The target is 4-aminobutyrate aminotransferase from Gammaproteobacteria, represented here by a sequence that may be a single domain of the enzyme. Its binding site combines exposed stretches of backbone with a largely hydrophobic surface, bordered by charged and polar side chains.

Target sequence: MKDGLLAIAEKHPEIGDVRGLGAMIAIELFEDGDHNKPDAKLTAEIVARARDKGLILLSCGPYYNVLRILVPLTIEDAQIRQGLEIISQCFDEAKQ

Starting design, a 79-residue minibinder: SNSNRIFIFSNKGFAVLDPADLNQNLRFLRQAGRDFRDDPEQFEELGRNLVLVLKHHGYKEQAKEVQKEADKILKILNQ

Structure prediction before any mutation:
């Protein structure tokens, strides 16, 4: 999961931080990667686009610019890869 | 293939639901109410998104039942 999210972050500078300790992964979004500009609007757009593709994500954080994912130990790699592919597509579609 | 599945990535875990399996969806929602008991806003967001996914994929009757159960759970969480 974390390595897949890091690969997505390499393509998308709006992802300013991908961090995790153990099974919890957090993605934090910023306008143009500027850590002084949390991007709740982009976060909401990613959530809406993922929802349209059948993936439910929840925004959080004091600025609603964070997606948190608890990686399950028992989930098949194929299901994780499909979720990561949906996330990658949402970021691709949102950029200009 | 997996286009007929609902994937849920959250800070409480990962789930895969069959949108046609109402009982599975309701069981998930009840467990989510327990998992998010200290964060009713996140539970409300989860329930709203599940209803929207169901409607988007044509499961209107299932969406109605999920909405009813989510409203019931949210009311309990906000007491």
């Amino acid at each position: 999961m974390k390595d897949g999210l890091l690969a997505i972050a390499e393509k998308h500078p709006e992802i300013g931080d991908v961090r995790g300790l153990g099974a919890m992964i957090a993605i934090e979004l910023f306008e143009d990667g500027d850590h002084n500009k949390p991007d709740a609007k982009l976060t909401a757009e990613i959530v809406a686009r993922a929802r349209d593709k059948g993936l439910i994500l929840l925004s959080c954080g004091p600025y609603y610019n964070v997606l948190r994912i608890l990686v399950p130990l028992t989930i098949e790699d194929a299901q994780i890869r499909q979720g990561l592919e949906i996330i990658s597509q949402c970021f691709d579609e949102a950029k200009q | 293939s997996n286009s007929n599945r609902i994937f849920i990535f959250s800070n409480k875990g990962f789930a895969v639901l069959d949108p046609a399996d109402l009982n599975q969806n309701l069981r998930f929602l009840r467990q989510a109410g327990r998992d998010f008991r200290d964060d009713p806003e996140q539970f409300e967001e989860l329930g709203r998104n599940l209803v929207l996914v169901l409607k988007h994929h044509g499961y209107k009757e299932q969406a109605k039942e999920v909405q009813k159960e989510a409203d019931k759970i949210l009311k309990i969480l906000n007491q």

All structures and binding effects described here are computed rather than measured, and they may be mistaken.

In the starting model, the binder's first strand and the loop after it form backbone hydrogen bonds with target G54, I56, R68 and L70. Its second strand lies by target P72 and Q79, and its second helix covers target R51, D52, I56 and L58. Each step makes one or more swaps in the baseline, the best binder so far, and is judged against it.

Step 1 is F14M. Following this swap, the binder is predicted to bind the target more strongly. On the binder's second strand, F14 rests against target P72 and Q79. M14 keeps P72, leaves Q79 and reaches target M1, I69, V71 and I75. The flexible methionine probably fits this hydrophobic patch better than a rigid ring, although binder F9 loses its packing with target I87, and binder N11 with target R68. F14M joins the baseline.

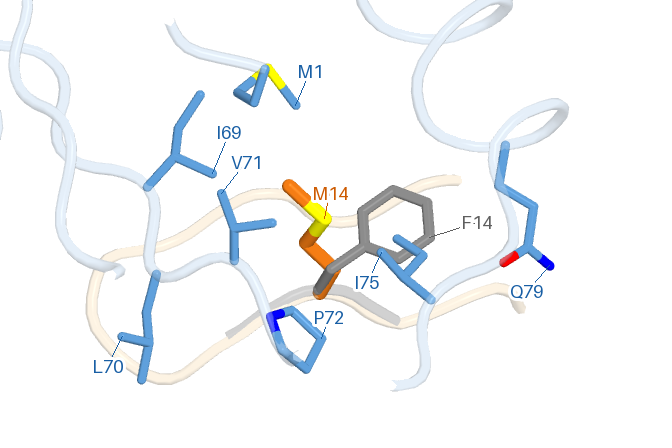
F14M, with the old side chain in gray, the new one in orange, and target residues including M1, I69, V71, P72 and I75 in blue. In every panel, a dashed line is a polar contact in that particular model; the text follows the consensus of the predictions, so the two can differ.

Step 2 combines N11R, G13S and E45Y, which make the binder bind far worse in the prediction. In the baseline, binder N11 meets target M24 and the backbone of R68, binder G13 grazes target L70, and binder E45 lies against target L58. The variant cannot be placed reliably on the target. An arginine near target R68 might be repelled, but no single swap can be blamed, and none is kept.

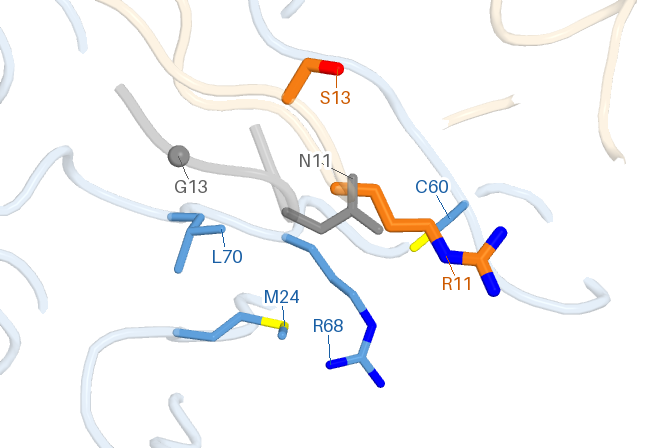
N11R and G13S beside target M24, C60, R68 and L70.

In step 3, Q42Y is predicted to be highly detrimental to binding. Q42, on the binder's second helix, touches target L58 and hydrogen-bonds to the backbone of target S59. There is no trustworthy model of the tyrosine complex, but a bulky ring seems unlikely to reproduce the amide's bonding geometry. The baseline keeps its glutamine.

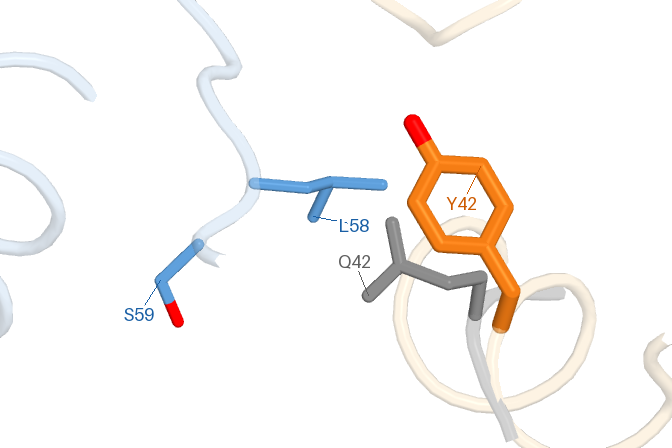
Q42Y next to target L58 and S59.

Step 4 is S10T, and its predicted affinity is improved. At this position on the binder's first strand, serine and threonine both contact target L58 and share a backbone hydrogen bond with target L70. Elsewhere, binder F9 loses touch with target L57, so the contacts do not explain the gain. Threonine's preference for strands may help steady the backbone. S10T is carried forward.

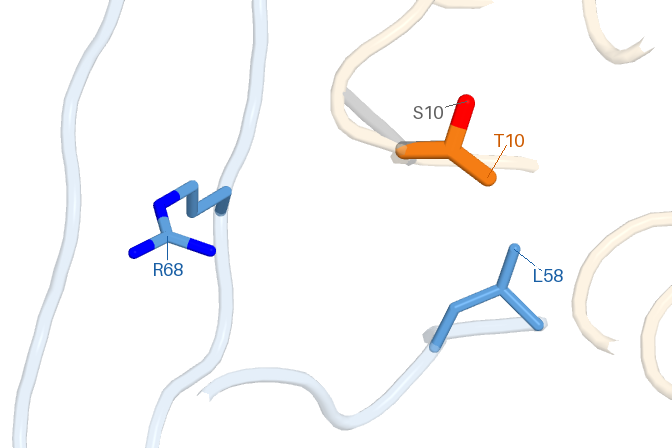
S10T with target L58 and R68.

Step 5 makes the swap T10W, after which the binder is expected to bind much more weakly. Binder T10 sits against target L58 while pairing with the backbone of target L70, and the tryptophan variant has no dependable bound structure. So large a side chain may hold the two backbones apart. Threonine stays.

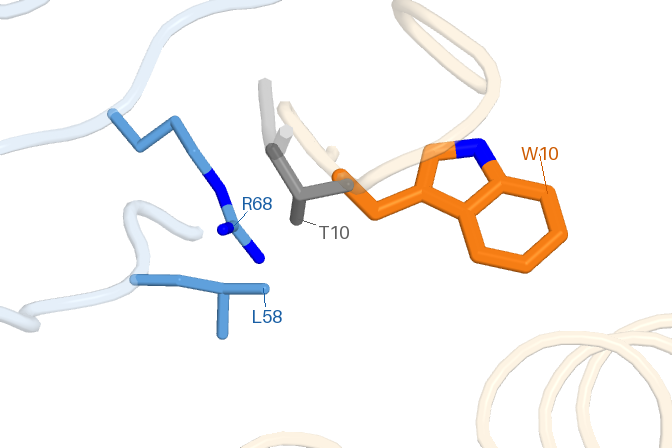
T10W near target L58 and R68.

Step 6 brings together F9M, Q42M and V53W, which make computed binding far worse. Binder F9 normally nestles among target M1, L55, I69 and G83, binder Q42 bonds to target S59, and binder V53 leans on target R51 and I56. The new complex is too uncertain to interpret. A lost ring, a lost hydrogen bond or added bulk could each contribute, and all three swaps are dropped.

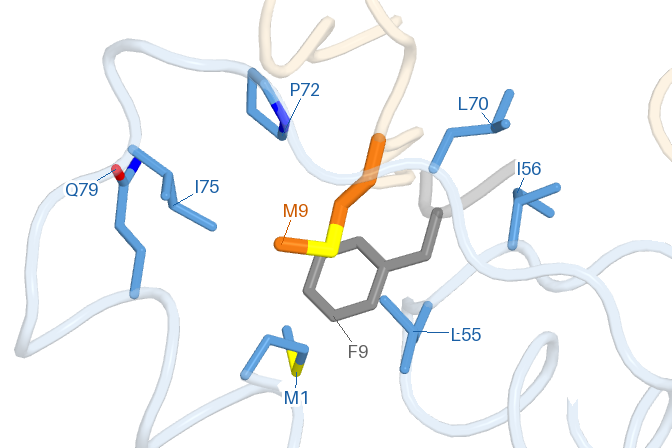
F9M among target M1, L55, I56, L70 and their neighbors.

Applied to the baseline in step 7, N11D is predicted to be roughly neutral for binding. In the binder's loop, either residue touches target M24 and R68 and makes a backbone hydrogen bond with R68. Aspartate has nearly the shape of asparagine, and its charge forms no salt bridge in this model. The baseline is unchanged.

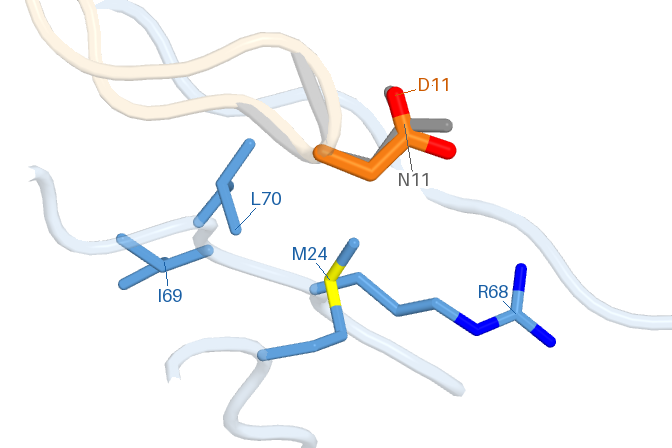
N11D beside target M24, R68, I69 and L70.

For step 8, which combines N11D, E45T and H56K, predicted affinity is improved. Binder D11 retains the loop contacts and now forms a salt bridge with target R68. On the binder's second helix, T45 touches target L58 as E45 did, while K56 settles against target D52, which H56 only brushed. An unfavorable approach between the positive charges of binder R48 and target R51 also disappears. Better charge matching is a plausible reason for the gain, but N11D alone made little difference and the other swaps are not isolated, so the credit belongs to the set. All three enter the baseline.

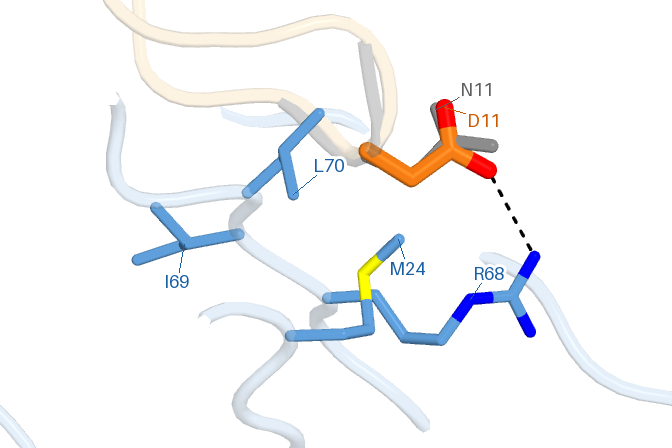
N11D, one of this step's swaps, with target M24, R68, I69 and L70.

Following F36I, N49E and K56Y in step 9, the binder is predicted to bind much more weakly. On the binder's first helix, F36 reaches target L58, whereas I36 finds no lasting partner. Binder E49 trades a hydrogen bond with target R51 for a salt bridge, and binder Y56 still touches target D52. Meanwhile, binder D11 loses its salt bridge to target R68, binder Q42 its bond to target S59, and binder T45 its contact with target L58. The new charge pair apparently cannot offset these losses, and the set is discarded.

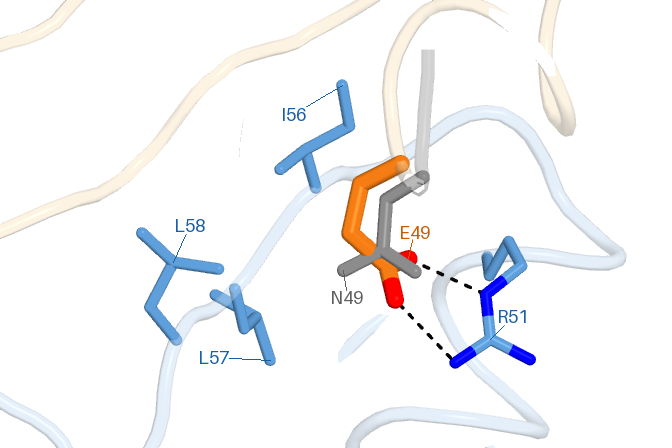
N49E with target R51, I56, L57 and L58.

Step 10 is F7Q, which makes the modelled binder bind the target worse. On the binder's first strand, Q7 preserves the backbone hydrogen bonds to target G54 and I56 and the contacts with L55 and Q82, but gives up target Q79. Binder F9 regains target L57. Glutamine probably covers this surface less well than a broad aromatic ring, and the baseline keeps F7.

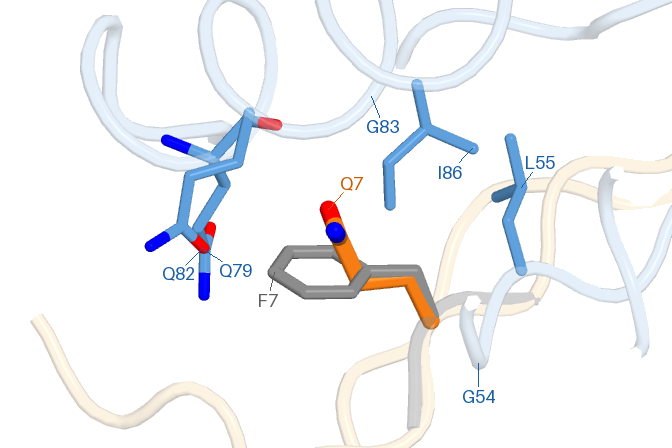
F7Q near target G54, L55, Q79 and Q82.

In step 11, I8V is predicted to be about neutral for binding. Both residues lie against target I56 from the binder's first strand. Valine is also hydrophobic and branched near the backbone, so isoleucine's extra carbon appears to add little. I8 remains in the baseline.

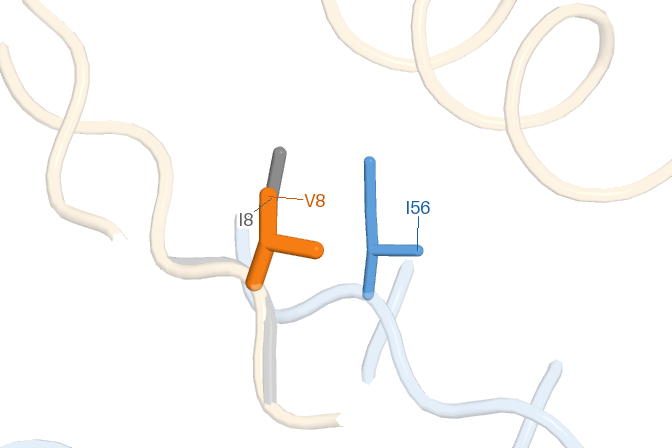
I8V next to target I56.

Step 12 is F7Y, and its computed affinity is essentially unaltered. Tyrosine makes the same backbone bonds as phenylalanine and likewise covers target L55, Q79 and Q82. Read alongside F7Q, this suggests that the ring is the useful feature and an added hydroxyl is simply tolerated. The swap is not adopted.

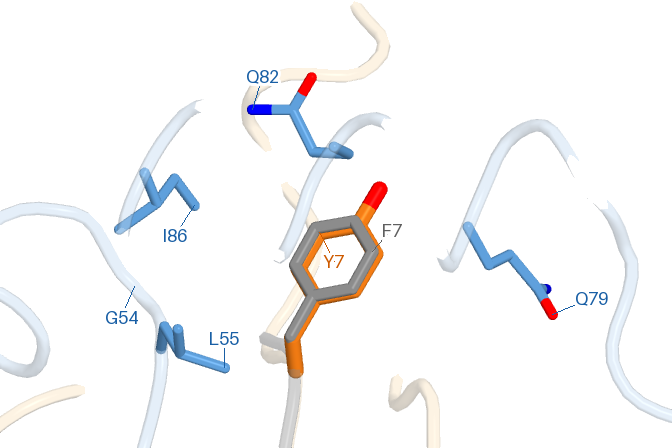
F7Y with target G54, L55, Q79, Q82 and I86.

After T10D in step 13, the binder is expected to bind far more weakly. No reliable complex shows what becomes of threonine's contacts with target L58 and L70. Aspartate is small, so the bulk suspected with tryptophan cannot be the only constraint here. It is a poor strand former and would put a charge beside a leucine, either of which could be costly. The baseline retains T10.

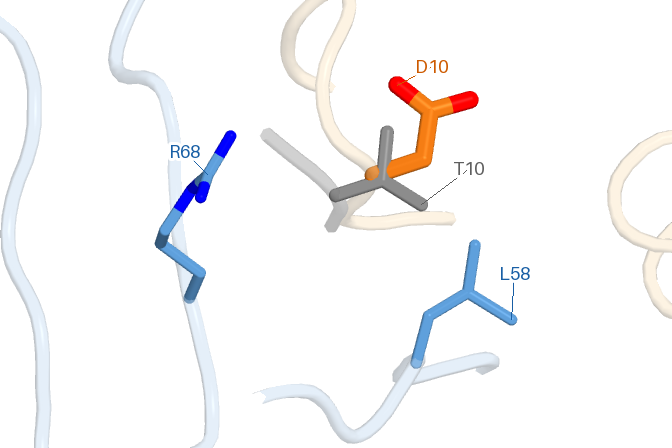
T10D beside target L58 and R68.

Step 14 introduces D11L, which makes predicted binding worse. Leucine keeps the backbone hydrogen bond and packing with target R68, but loses the salt bridge and the contact with target M24. Since asparagine and aspartate fared alike earlier, this binder position seems to suit a compact polar residue, and charge may be only part of the story. D11 stays.

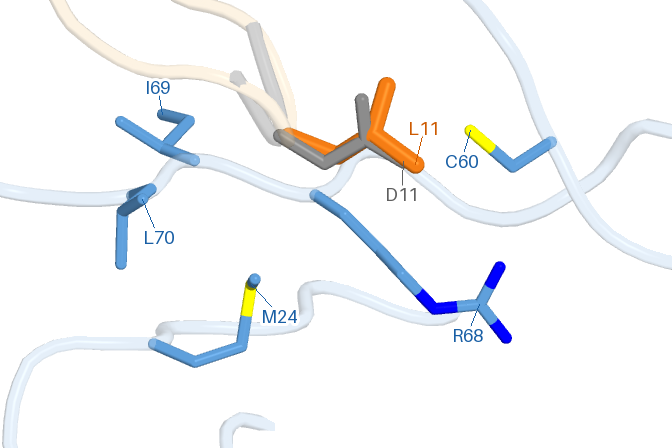
D11L among target M24, C60, R68, I69 and L70.

Applied in step 15, F9W is predicted to be detrimental to binding. Tryptophan leaves target L55 but adds V71, I80, L84 and I87, plus a hydrogen bond to the backbone of target L70. At the same time, binder M14 loses target M1, I69 and V71 and picks up Q79. The larger ring appears to crowd its neighbor out of a shared patch, which shows why a swap's own contacts are not enough to judge it. F9 is retained.

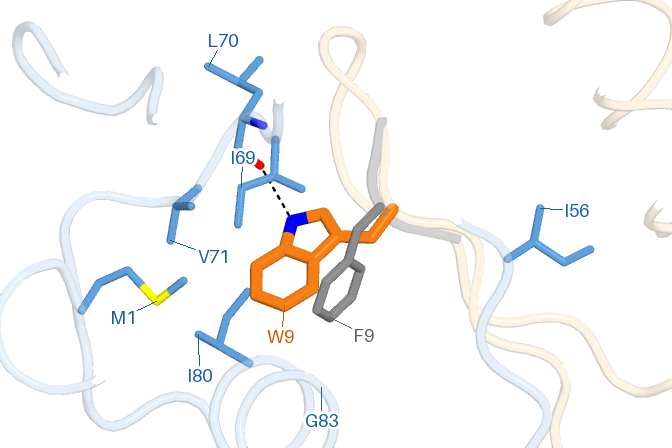
F9W with target M1, I69, L70, V71, I80 and G83.

Step 16 repeats Q42Y on the current baseline, and predicted affinity is severely compromised. This time the complex can be inspected. Binder Y42 still touches target L58 but lacks the hydrogen bond to S59. Binder T10 loses both target L58 and its backbone bond to L70, while binder F9 exchanges target G83 for L57. The ring seems to disturb the first strand as well as its own site, and the swap is again set aside.

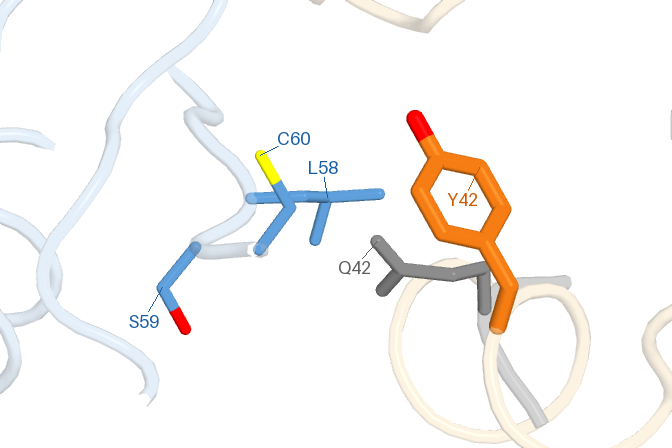
Q42Y near target L58, S59 and C60.

Following K12N in step 17, the binder is predicted to bind much more weakly. K12, in the binder's loop, makes only glancing contact with target L70, and the variant has no credible placement on the target. The contacts do not account for so large an effect, though altered loop shape or charge might. K12 is kept.

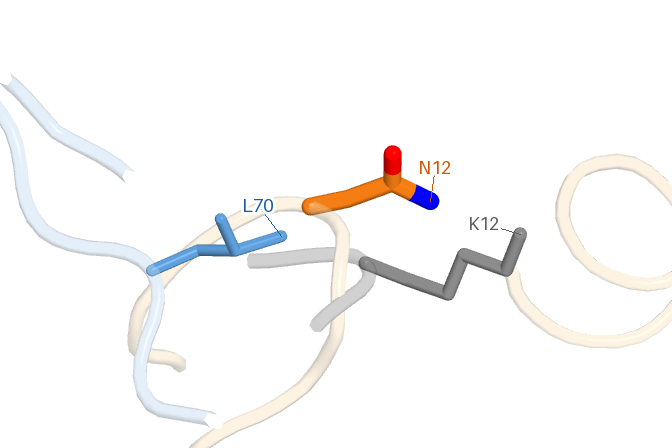
K12N beside target L70.

The best design overall is the baseline from step 8, carrying S10T, N11D, F14M, E45T and H56K. Its predicted binding is far better than that of the start, and its interface is modelled with confidence.

Final sequence: SNSNRIFIFTDKGMAVLDPADLNQNLRFLRQAGRDFRDDPEQFETLGRNLVLVLKKHGYKEQAKEVQKEADKILKILNQ

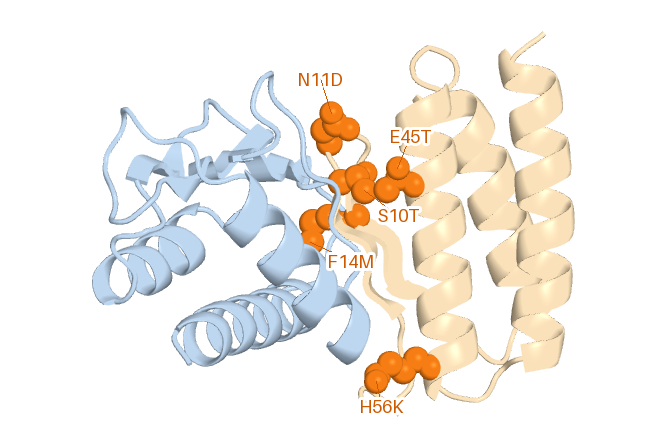
The whole final complex, with the target in pale blue, the binder in pale orange and side chains that differ from the start as orange spheres.

Against this target, the predictions favor a binder whose residues 7 to 11 pair with the backbone of target G54, I56, R68 and L70. Along that binder segment, they favor phenylalanine or tyrosine at 7, isoleucine or valine at 8, phenylalanine at 9, threonine at 10, and aspartate or asparagine at 11. Lysine is preferred to asparagine at binder position 12, and methionine at 14 suits the hydrophobic patch around target I69 and V71.

On the binder's helices, the favored arrangement surrounds target L58 with F36, Q42, T45 and L46, with the glutamine also bonding to the backbone of target S59. Binder N49, L50, L52 and V53 cover target R51 and I56, and binder K56 meets target D52. Apart from Q42, these helix preferences rest on modelled contacts or combined swaps, so they are less certain.

The predictions argue against tryptophan at binder positions 9 and 10, aspartate at 10, glutamine at 7, leucine at 11 and tyrosine at 42. Above all, they disfavor extra bulk or new contacts that come at the cost of the backbone pairing or a neighbor's fit.